Scientist: What surface does this minibinder cover on its target, a Streptomyces ABC transporter substrate-binding protein?

The target sequence is MGVDFTADSLLSRAAHELSPRAHELIHDVKQCLRREVPELWDEPDIAQMTAENVAEHVVAILFGIEHDIEPRRINPPAADAERARRLAQRGKPVTATLRAFRLAQGLVLDRLLEELSRLTSDAEPINAATRKLIALATEYMDHTSETGVLAFQDERDRQVQWRLFQW

The starting binder is MSDDDDDDDDDDDEDDDKFVEFIIRILENFAERNADLEDGEVEEAVQKLIRSIREEHKKKKKKKKR

Predicted complex (target, then binder):
């Protein structure tokens, strides 16, 4: 009799197996974003903050899944707000950040699904784990994209207030 | 024209080492930022993961050198 997985134990194990190799996943996400969202990489300070952002979110996702931590309980990276403010200051569209989140999420989900299939050939726990993973990803995206958009808008509002004070 | 030395391997090793140190710093910051989640269990779990990352990195360096 092989290893029997519940959806929860399968997903936790997949994250456990990926976490020591998180640097490979982070590298792959960074390369994807360099190709697909180049505007996040053309200024050195933004590029460095984008690289840190990718690393912070991948670490948070894998740790949260492995340890069954509700996405809303994970504190967002402190640098998310600063990155959003700098993008706003440079006139970059907020949609670049949202597109980057979607692309990164897709790649991370793809690699977790690969790992589920390596751990078992049983379709039923894979299907259940996949459904849970989709729900977690949706909740995490809601949580983190809202934070980034609010910080972006706050900086745009601050820029408008600054202009009003100078007049 | 080079003396059979692999400057790319040296640069790759240094870049890999720096990237691993970067990931470890990210993990330490995550543990600090989320210290309240599980009454100190986050820090312990993060330190175990950091050790796994260091061991995995050591294994890769040994395979590349031989």
């Amino acid at each position: 009799m092989g290893v029997d997985f519940t959806a929860d134990s399968l997903l936790s194990r997949a994250a456990h197996e990926l976490s020591p190799r998180a640097h490979e996943l982070i590298h792959d996400v960074k390369q994807c974003l360099r190709r697909e969202v180049p505007e996040l990489w053309d200024e050195p300070d933004i590029a460095q903050m984008t690289a840190e952002n990718v690393a912070e979110h991948v670490v948070a996702i894998l740790f949260g899944i492995e340890h069954d931590i509700e996405p809303r309980r994970i504190n967002p990276p402190a640098a998310d707000a600063e990155r959003a403010r700098r993008l706003a200051q440079r006139g970059k569209p907020v949609t670049a950040t949202l597109r980057a989140f979607r692309l990164a999420q897709g790649l991370v989900l793809d690699r977790l699904l690969e790992e589920l299939s390596r751990l078992t050939s049983d379709a039923e726990p894979i299907n259940a784990a996949t459904r849970k993973l989709i729900a977690l990803a949706t909740e995490y995206m809601d949580h983190t994209s809202e934070t980034g958009v609010l910080a972006f808008q706050d900086e745009r509002d601050r820029q408008v207030q600054w202009r009003l004070f100078q007049w | 024209m080079s003396d059979d030395d692999d400057d790319d391997d040296d640069d790759d090793d240094e870049d890999d080492d720096k990237f691993v140190e970067f990931i470890i710093r990210i993990l330490e910051n995550f543990a600090e930022r989320n210290a309240d989640l599980e009454d100190g269990e986050v820090e312990e779990a993060v330190q175990k993961l950091i050790r796994s990352i260091r061991e995995e990195h050591k294994k890769k360096k040994k395979k590349k050198k031989r």

Colleague: Its two helices cover a largely helical surface, with target Ile26, Ala55, Val59 and Phe63 forming a hydrophobic middle. Target Pro20 and His23 lie on one flank, and Ile69, Arg73 and the Asn75 loop on another. All structures and binding outcomes here are predicted from modeled complexes, not measured.

Scientist: With the starting binder as our reference, what do the substitutions I23L and F30L do?

Colleague: In the binder's first helix, Ile23 touches target His23 and Ile26, while Phe30 covers target Val59, Ala60 and Phe63. The pair is predicted to diminish binding sharply. No reliable pose emerges, perhaps because the broad aromatic ring is lost, though either substitution could be responsible.

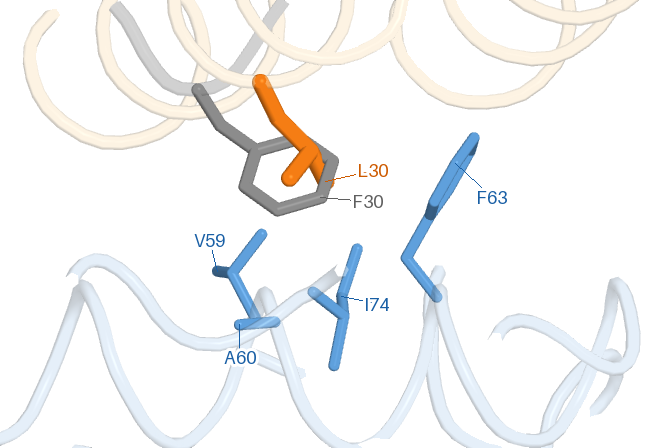
F30L, with the old side chain gray, the new one orange, and target Val59, Ala60, Phe63 and Ile74 blue. Throughout, dashed lines are the polar contacts of just the one model drawn; only those that persist from model to model count as bonds in the text.

Scientist: What about L37F?

Colleague: Binder Leu37 ends the first helix, against target Ile69 and Arg73. Phenylalanine is predicted to diminish binding greatly. The binder cannot be placed confidently, suggesting that a rigid ring fits poorly here.

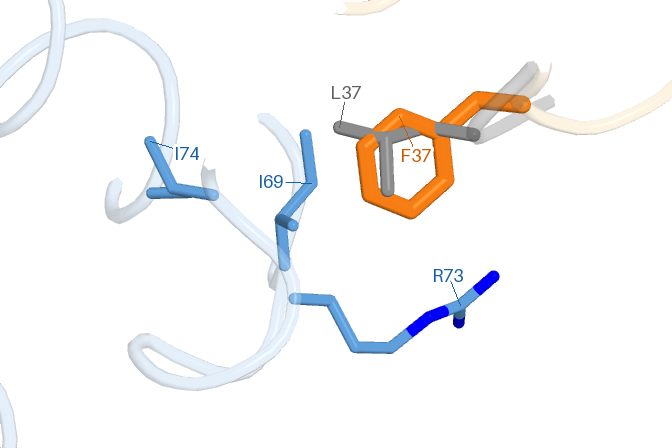
L37F beside target Ile69, Arg73 and Ile74.

Scientist: And I23V with K48R?

Colleague: Binder Ile23 meets target His23 and Ile26; Lys48, on the second helix, has no lasting target contact. This mutant is predicted to boost binding and becomes the reference. Val23 keeps both partners, Arg48 remains unengaged, and binder Phe30 and Leu37 gain target Ile74. The smaller valine may let the helix settle differently, but neither substitution is isolated.

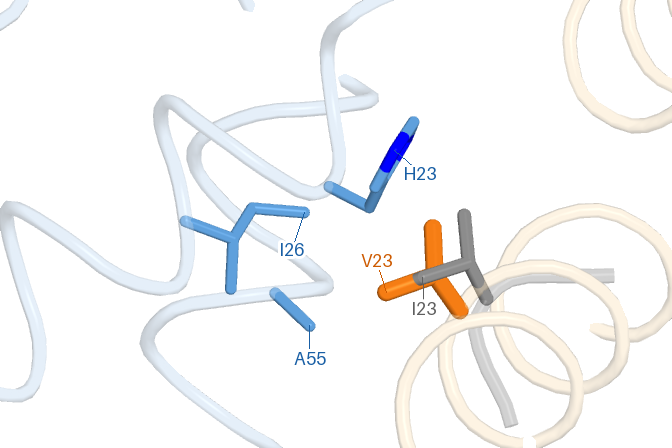
I23V near target His23, Ile26 and Ala55.

Scientist: How does R33A with L37F fare?

Colleague: Binder Arg33, in the first helix, hydrogen-bonds to target Asn75, while Leu37 touches target Ile69, Arg73 and Ile74. Predicted binding diminishes steeply, with no dependable pose. L37F was damaging alone and may suffice to explain this.

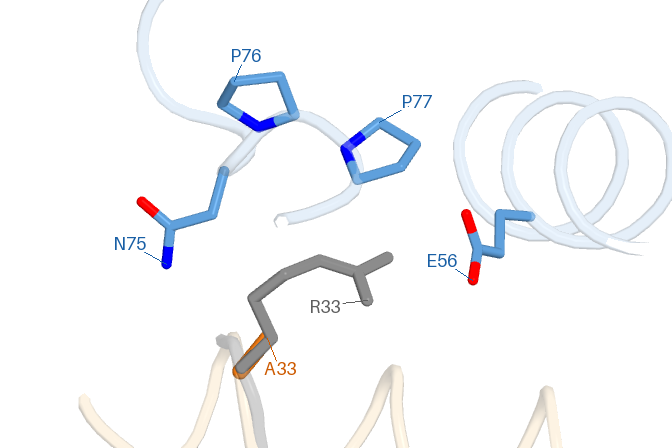
R33A with target Glu56, Asn75, Pro76 and Pro77.

Scientist: What happens with V42F?

Colleague: Val42, in the binder's second helix, rests on target Phe63. The substitution is predicted to diminish binding severely. No convincing complex forms, possibly because the larger ring crowds that contact.

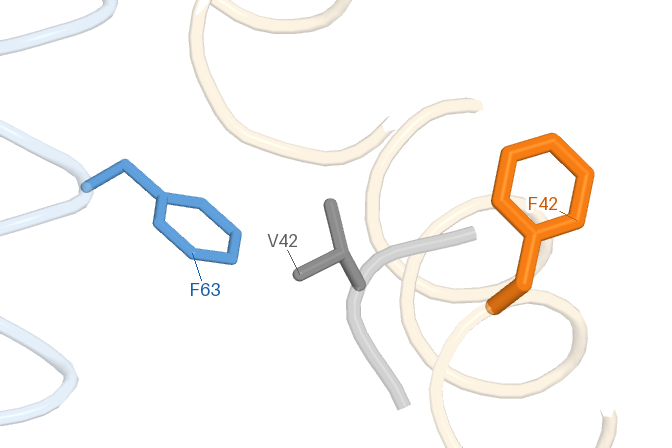
V42F overlaid on the earlier design's pose, beside target Phe63.

Scientist: And L49M?

Colleague: Binder Leu49, further along that helix, touches target Ser19 and Pro20. Methionine is predicted to boost binding, so it joins the reference. Met49 keeps only Ser19, while binder Ile53 gains target His23. A flexible, unbranched chain may help its neighbors pack.

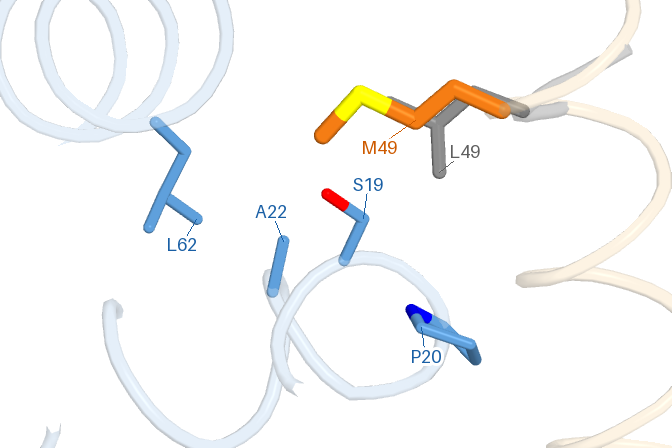
L49M among target Ser19, Pro20, Ala22 and Leu62.

Scientist: What do E41I and I53V do?

Colleague: On the binder's second helix, Glu41 has no regular partner, and Ile53 touches target Pro20 and His23. Together they are predicted to diminish binding. Ile41 finds no partner and Val53 keeps both, so the contacts leave this unexplained.

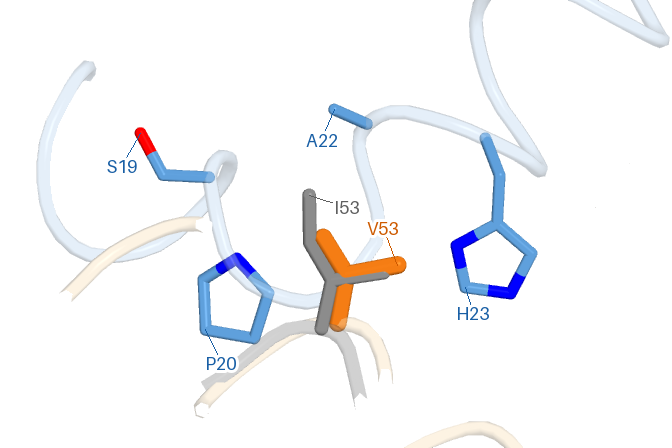
I53V near target Pro20 and His23.

Scientist: Suppose E41I comes with E56D?

Colleague: Binder Glu41 is unengaged, while binder Glu56, on the same helix, lies against target Pro20 and Arg21. Binding is predicted to diminish. Asp56 sits near target Glu24, where like charges may repel. Binder Ile26 trades target Val59 for Glu52, and binder Val46 loses target Phe63, although binder Arg33 gains a salt bridge to target Glu56. Ile41, still without a partner, may also contribute.

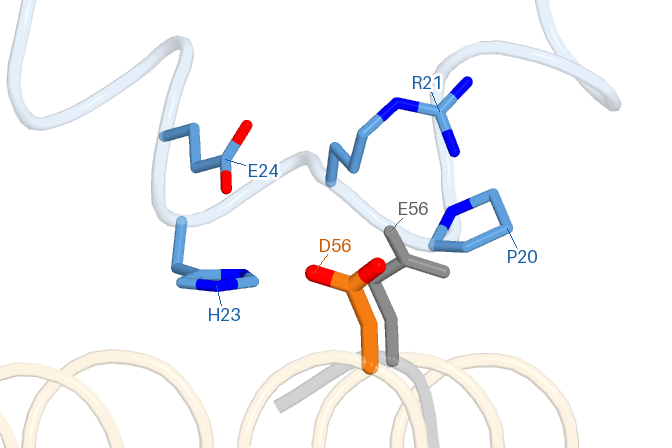
E56D with target Pro20, Arg21, His23 and Glu24.

Scientist: And A45F with E56D?

Colleague: Binder Ala45, in the second helix, touches target Phe63, and binder Glu56 meets target Pro20 and Arg21. This pair is also predicted to diminish binding. Phe45 reaches target Leu62, Phe63 and Glu66; Asp56 hydrogen-bonds to target His23 but approaches Glu24. Binder Val20, Ile26 and Val46 lose target His23, Val59 and Phe63 respectively, which may outweigh the gains.

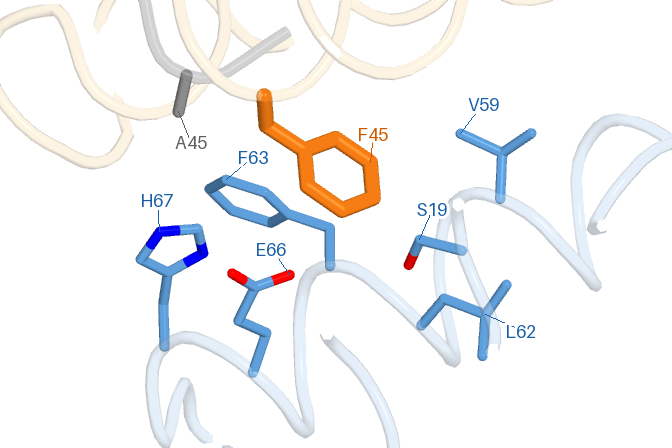
A45F near target Leu62, Phe63 and Glu66.

Scientist: What does A45F do alone?

Colleague: Replacing that methyl group against target Phe63 is predicted to diminish binding. The ring touches target Leu62 and Phe63, but binder Ile26 and Val46 again lose target Val59 and Phe63. Bulk here seems to displace existing hydrophobic packing.

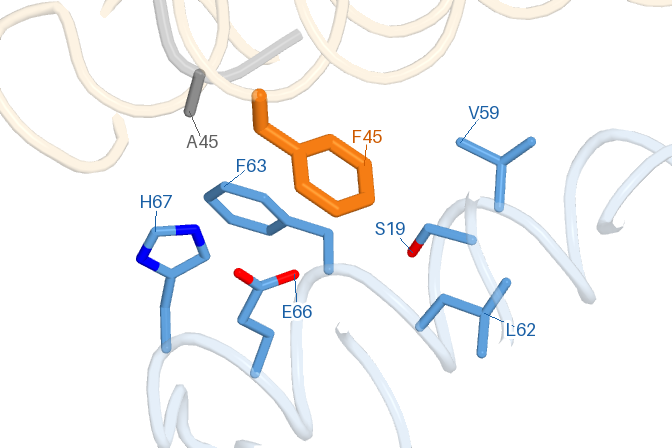
A45F with target Val59, Leu62 and Phe63.

Scientist: And A45F together with I53V?

Colleague: Binder Ala45 contacts target Phe63, and Ile53 contacts target Pro20 and His23. The prediction is again diminished binding. Phe45 reaches target Leu62, Phe63 and Glu66, while Val53 keeps only His23. The packing losses seen with A45F alone recur, suggesting the same displacement.

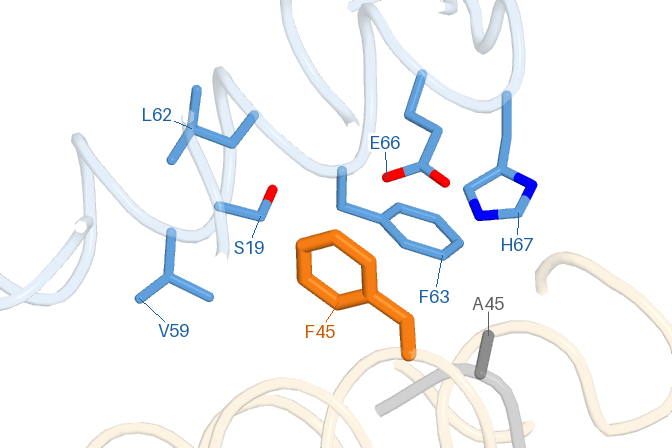
A45F beside target Leu62, Phe63, Glu66 and His67.

Scientist: How about F22M?

Colleague: Phe22, in the binder's first helix, spans target Ala51, Glu52 and Ala55. Methionine is predicted to diminish binding. It keeps the latter two but loses Ala51, so the flat ring probably covers this patch better.

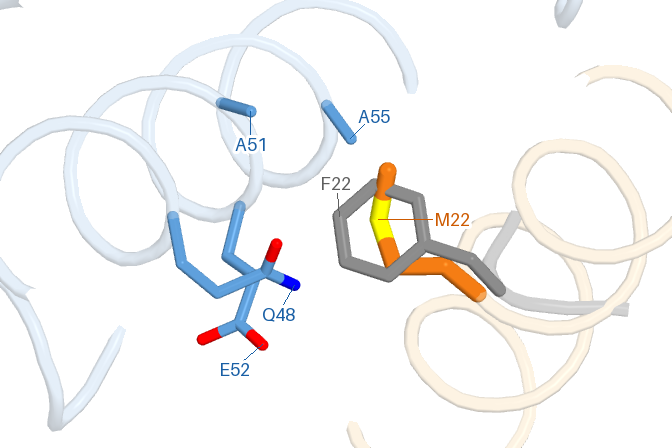
F22M with target Gln48, Ala51, Glu52 and Ala55.

Scientist: What comes of D3I and I53W?

Colleague: Binder Asp3 lies in a loop without a stable target contact; Ile53 meets target Pro20 and His23. The mutant is predicted to diminish binding drastically and has no trustworthy pose. Oversized tryptophan is the likelier cause, though D3I cannot be excluded.

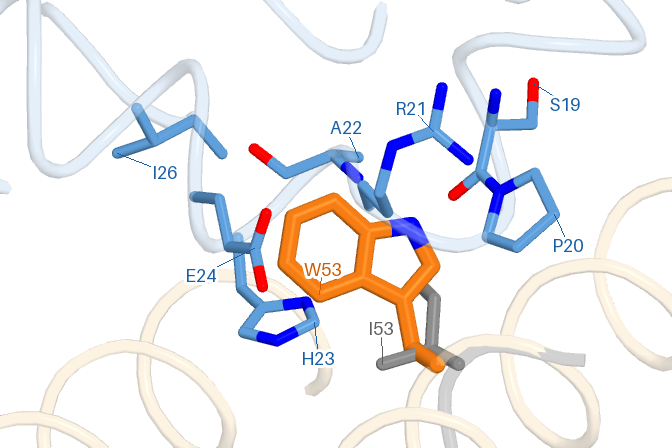
I53W overlaid on the earlier design's pose, near target Pro20, His23 and Glu24.

Scientist: And V20H with L37F?

Colleague: Binder Val20, in the first helix, touches target His23, and Leu37 touches target Ile69 and Arg73. Predicted binding is greatly diminished, and placement is uncertain. L37F could account for that, so we learn little about V20H.

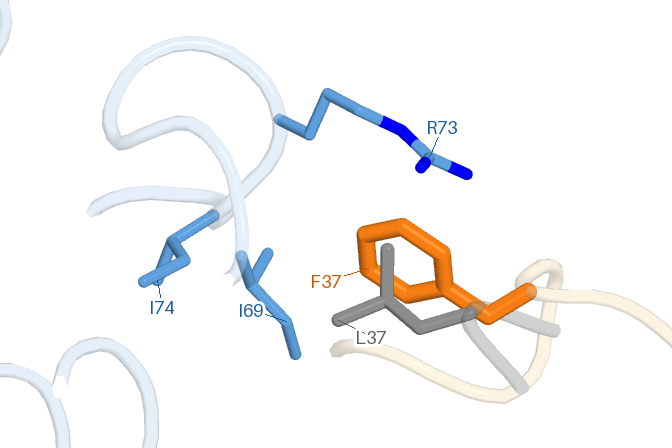
L37F among target Ile69, Arg73 and Ile74.

Scientist: What about E14A with L37H?

Colleague: Glu14, in the binder's first helix, has no consistent partner, whereas Leu37 leans on target Ile69 and Arg73. These substitutions are predicted to diminish binding sharply, leaving no reliable pose. That fits a poor tolerance for rings at binder position 37, although histidine is not tested alone.

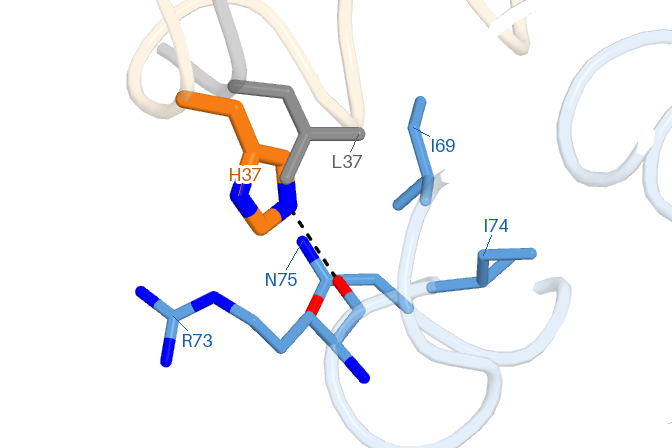
L37H with target Ile69, Arg73, Ile74 and Asn75.

Scientist: How do E38D and S52Y fare?

Colleague: Binder Glu38, in the connecting loop, only grazes target Ile69 and Arg73; Ser52, in the second helix, sits against target Pro20. Binding is predicted to diminish severely, with no clear placement. Tyrosine may be too large beside the proline, but the shorter loop side chain could matter too.

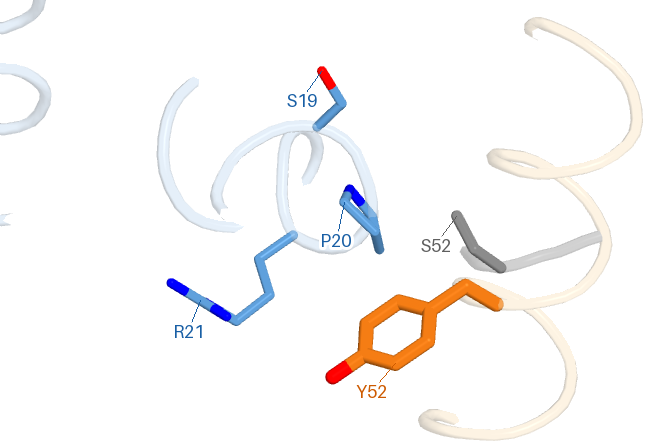
S52Y near target Ser19, Pro20 and Arg21.

Scientist: And R33F with A45D?

Colleague: Binder Arg33 hydrogen-bonds to target Asn75 and lies along Pro76 and Pro77; binder Ala45 touches target Phe63. Binding is predicted to stay about level, so the reference stands. Phe33 loses the hydrogen bonds but contacts target Asn75, Pro77 and Ala78. Binder Asp45 and Glu38 both meet target Phe63 and His67, while binder Phe30 loses target Ile74. Gains and losses may cancel.

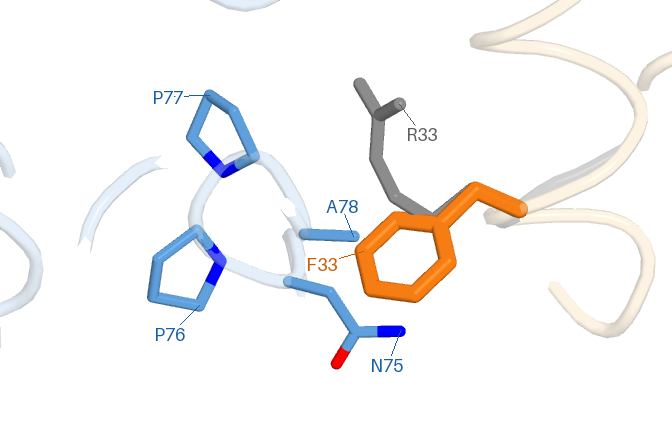
R33F along target Asn75, Pro76, Pro77 and Ala78.

Scientist: Which design comes out best?

Colleague: The one carrying I23V, K48R and L49M, which together are predicted to boost binding greatly over the start, with a confidently modeled interface.

Its sequence is MSDDDDDDDDDDDEDDDKFVEFVIRILENFAERNADLEDGEVEEAVQRMIRSIREEHKKKKKKKKR

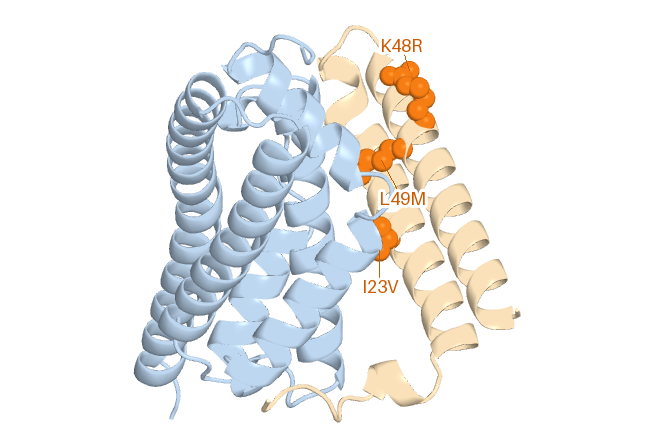
The final complex, with the target pale blue, the binder pale orange, and the I23V, K48R and L49M side chains as orange spheres.

Scientist: So what does this target want from a binder?

Colleague: The predictions favor a closely fitted hydrophobic face. On the binder's first helix, that means aromatic Phe22 over target Ala51 and Ala55, Phe30 over target Val59 and Phe63, compact Val23, and aliphatic Leu37 against target Ile69 and Arg73. Binder Phe19, Ile26 and Leu27 add packing, though they are never varied. Binder Arg33 and Asn34 hydrogen-bond to the target's Asn75 loop, but arginine may be replaceable.

On the binder's second helix, they favor small Val42, Ala45 and Val46 around target Phe63, flexible Met49 at target Ser19, and Ser52, Ile53 and Glu56 around target Pro20, with binder Lys60 pairing with target Glu24. They disfavor phenylalanine at binder positions 37, 42 and 45, and methionine at 22. Paired substitutions also caution, less firmly, against large rings at 52 and 53, isoleucine at 41 and aspartate at 56.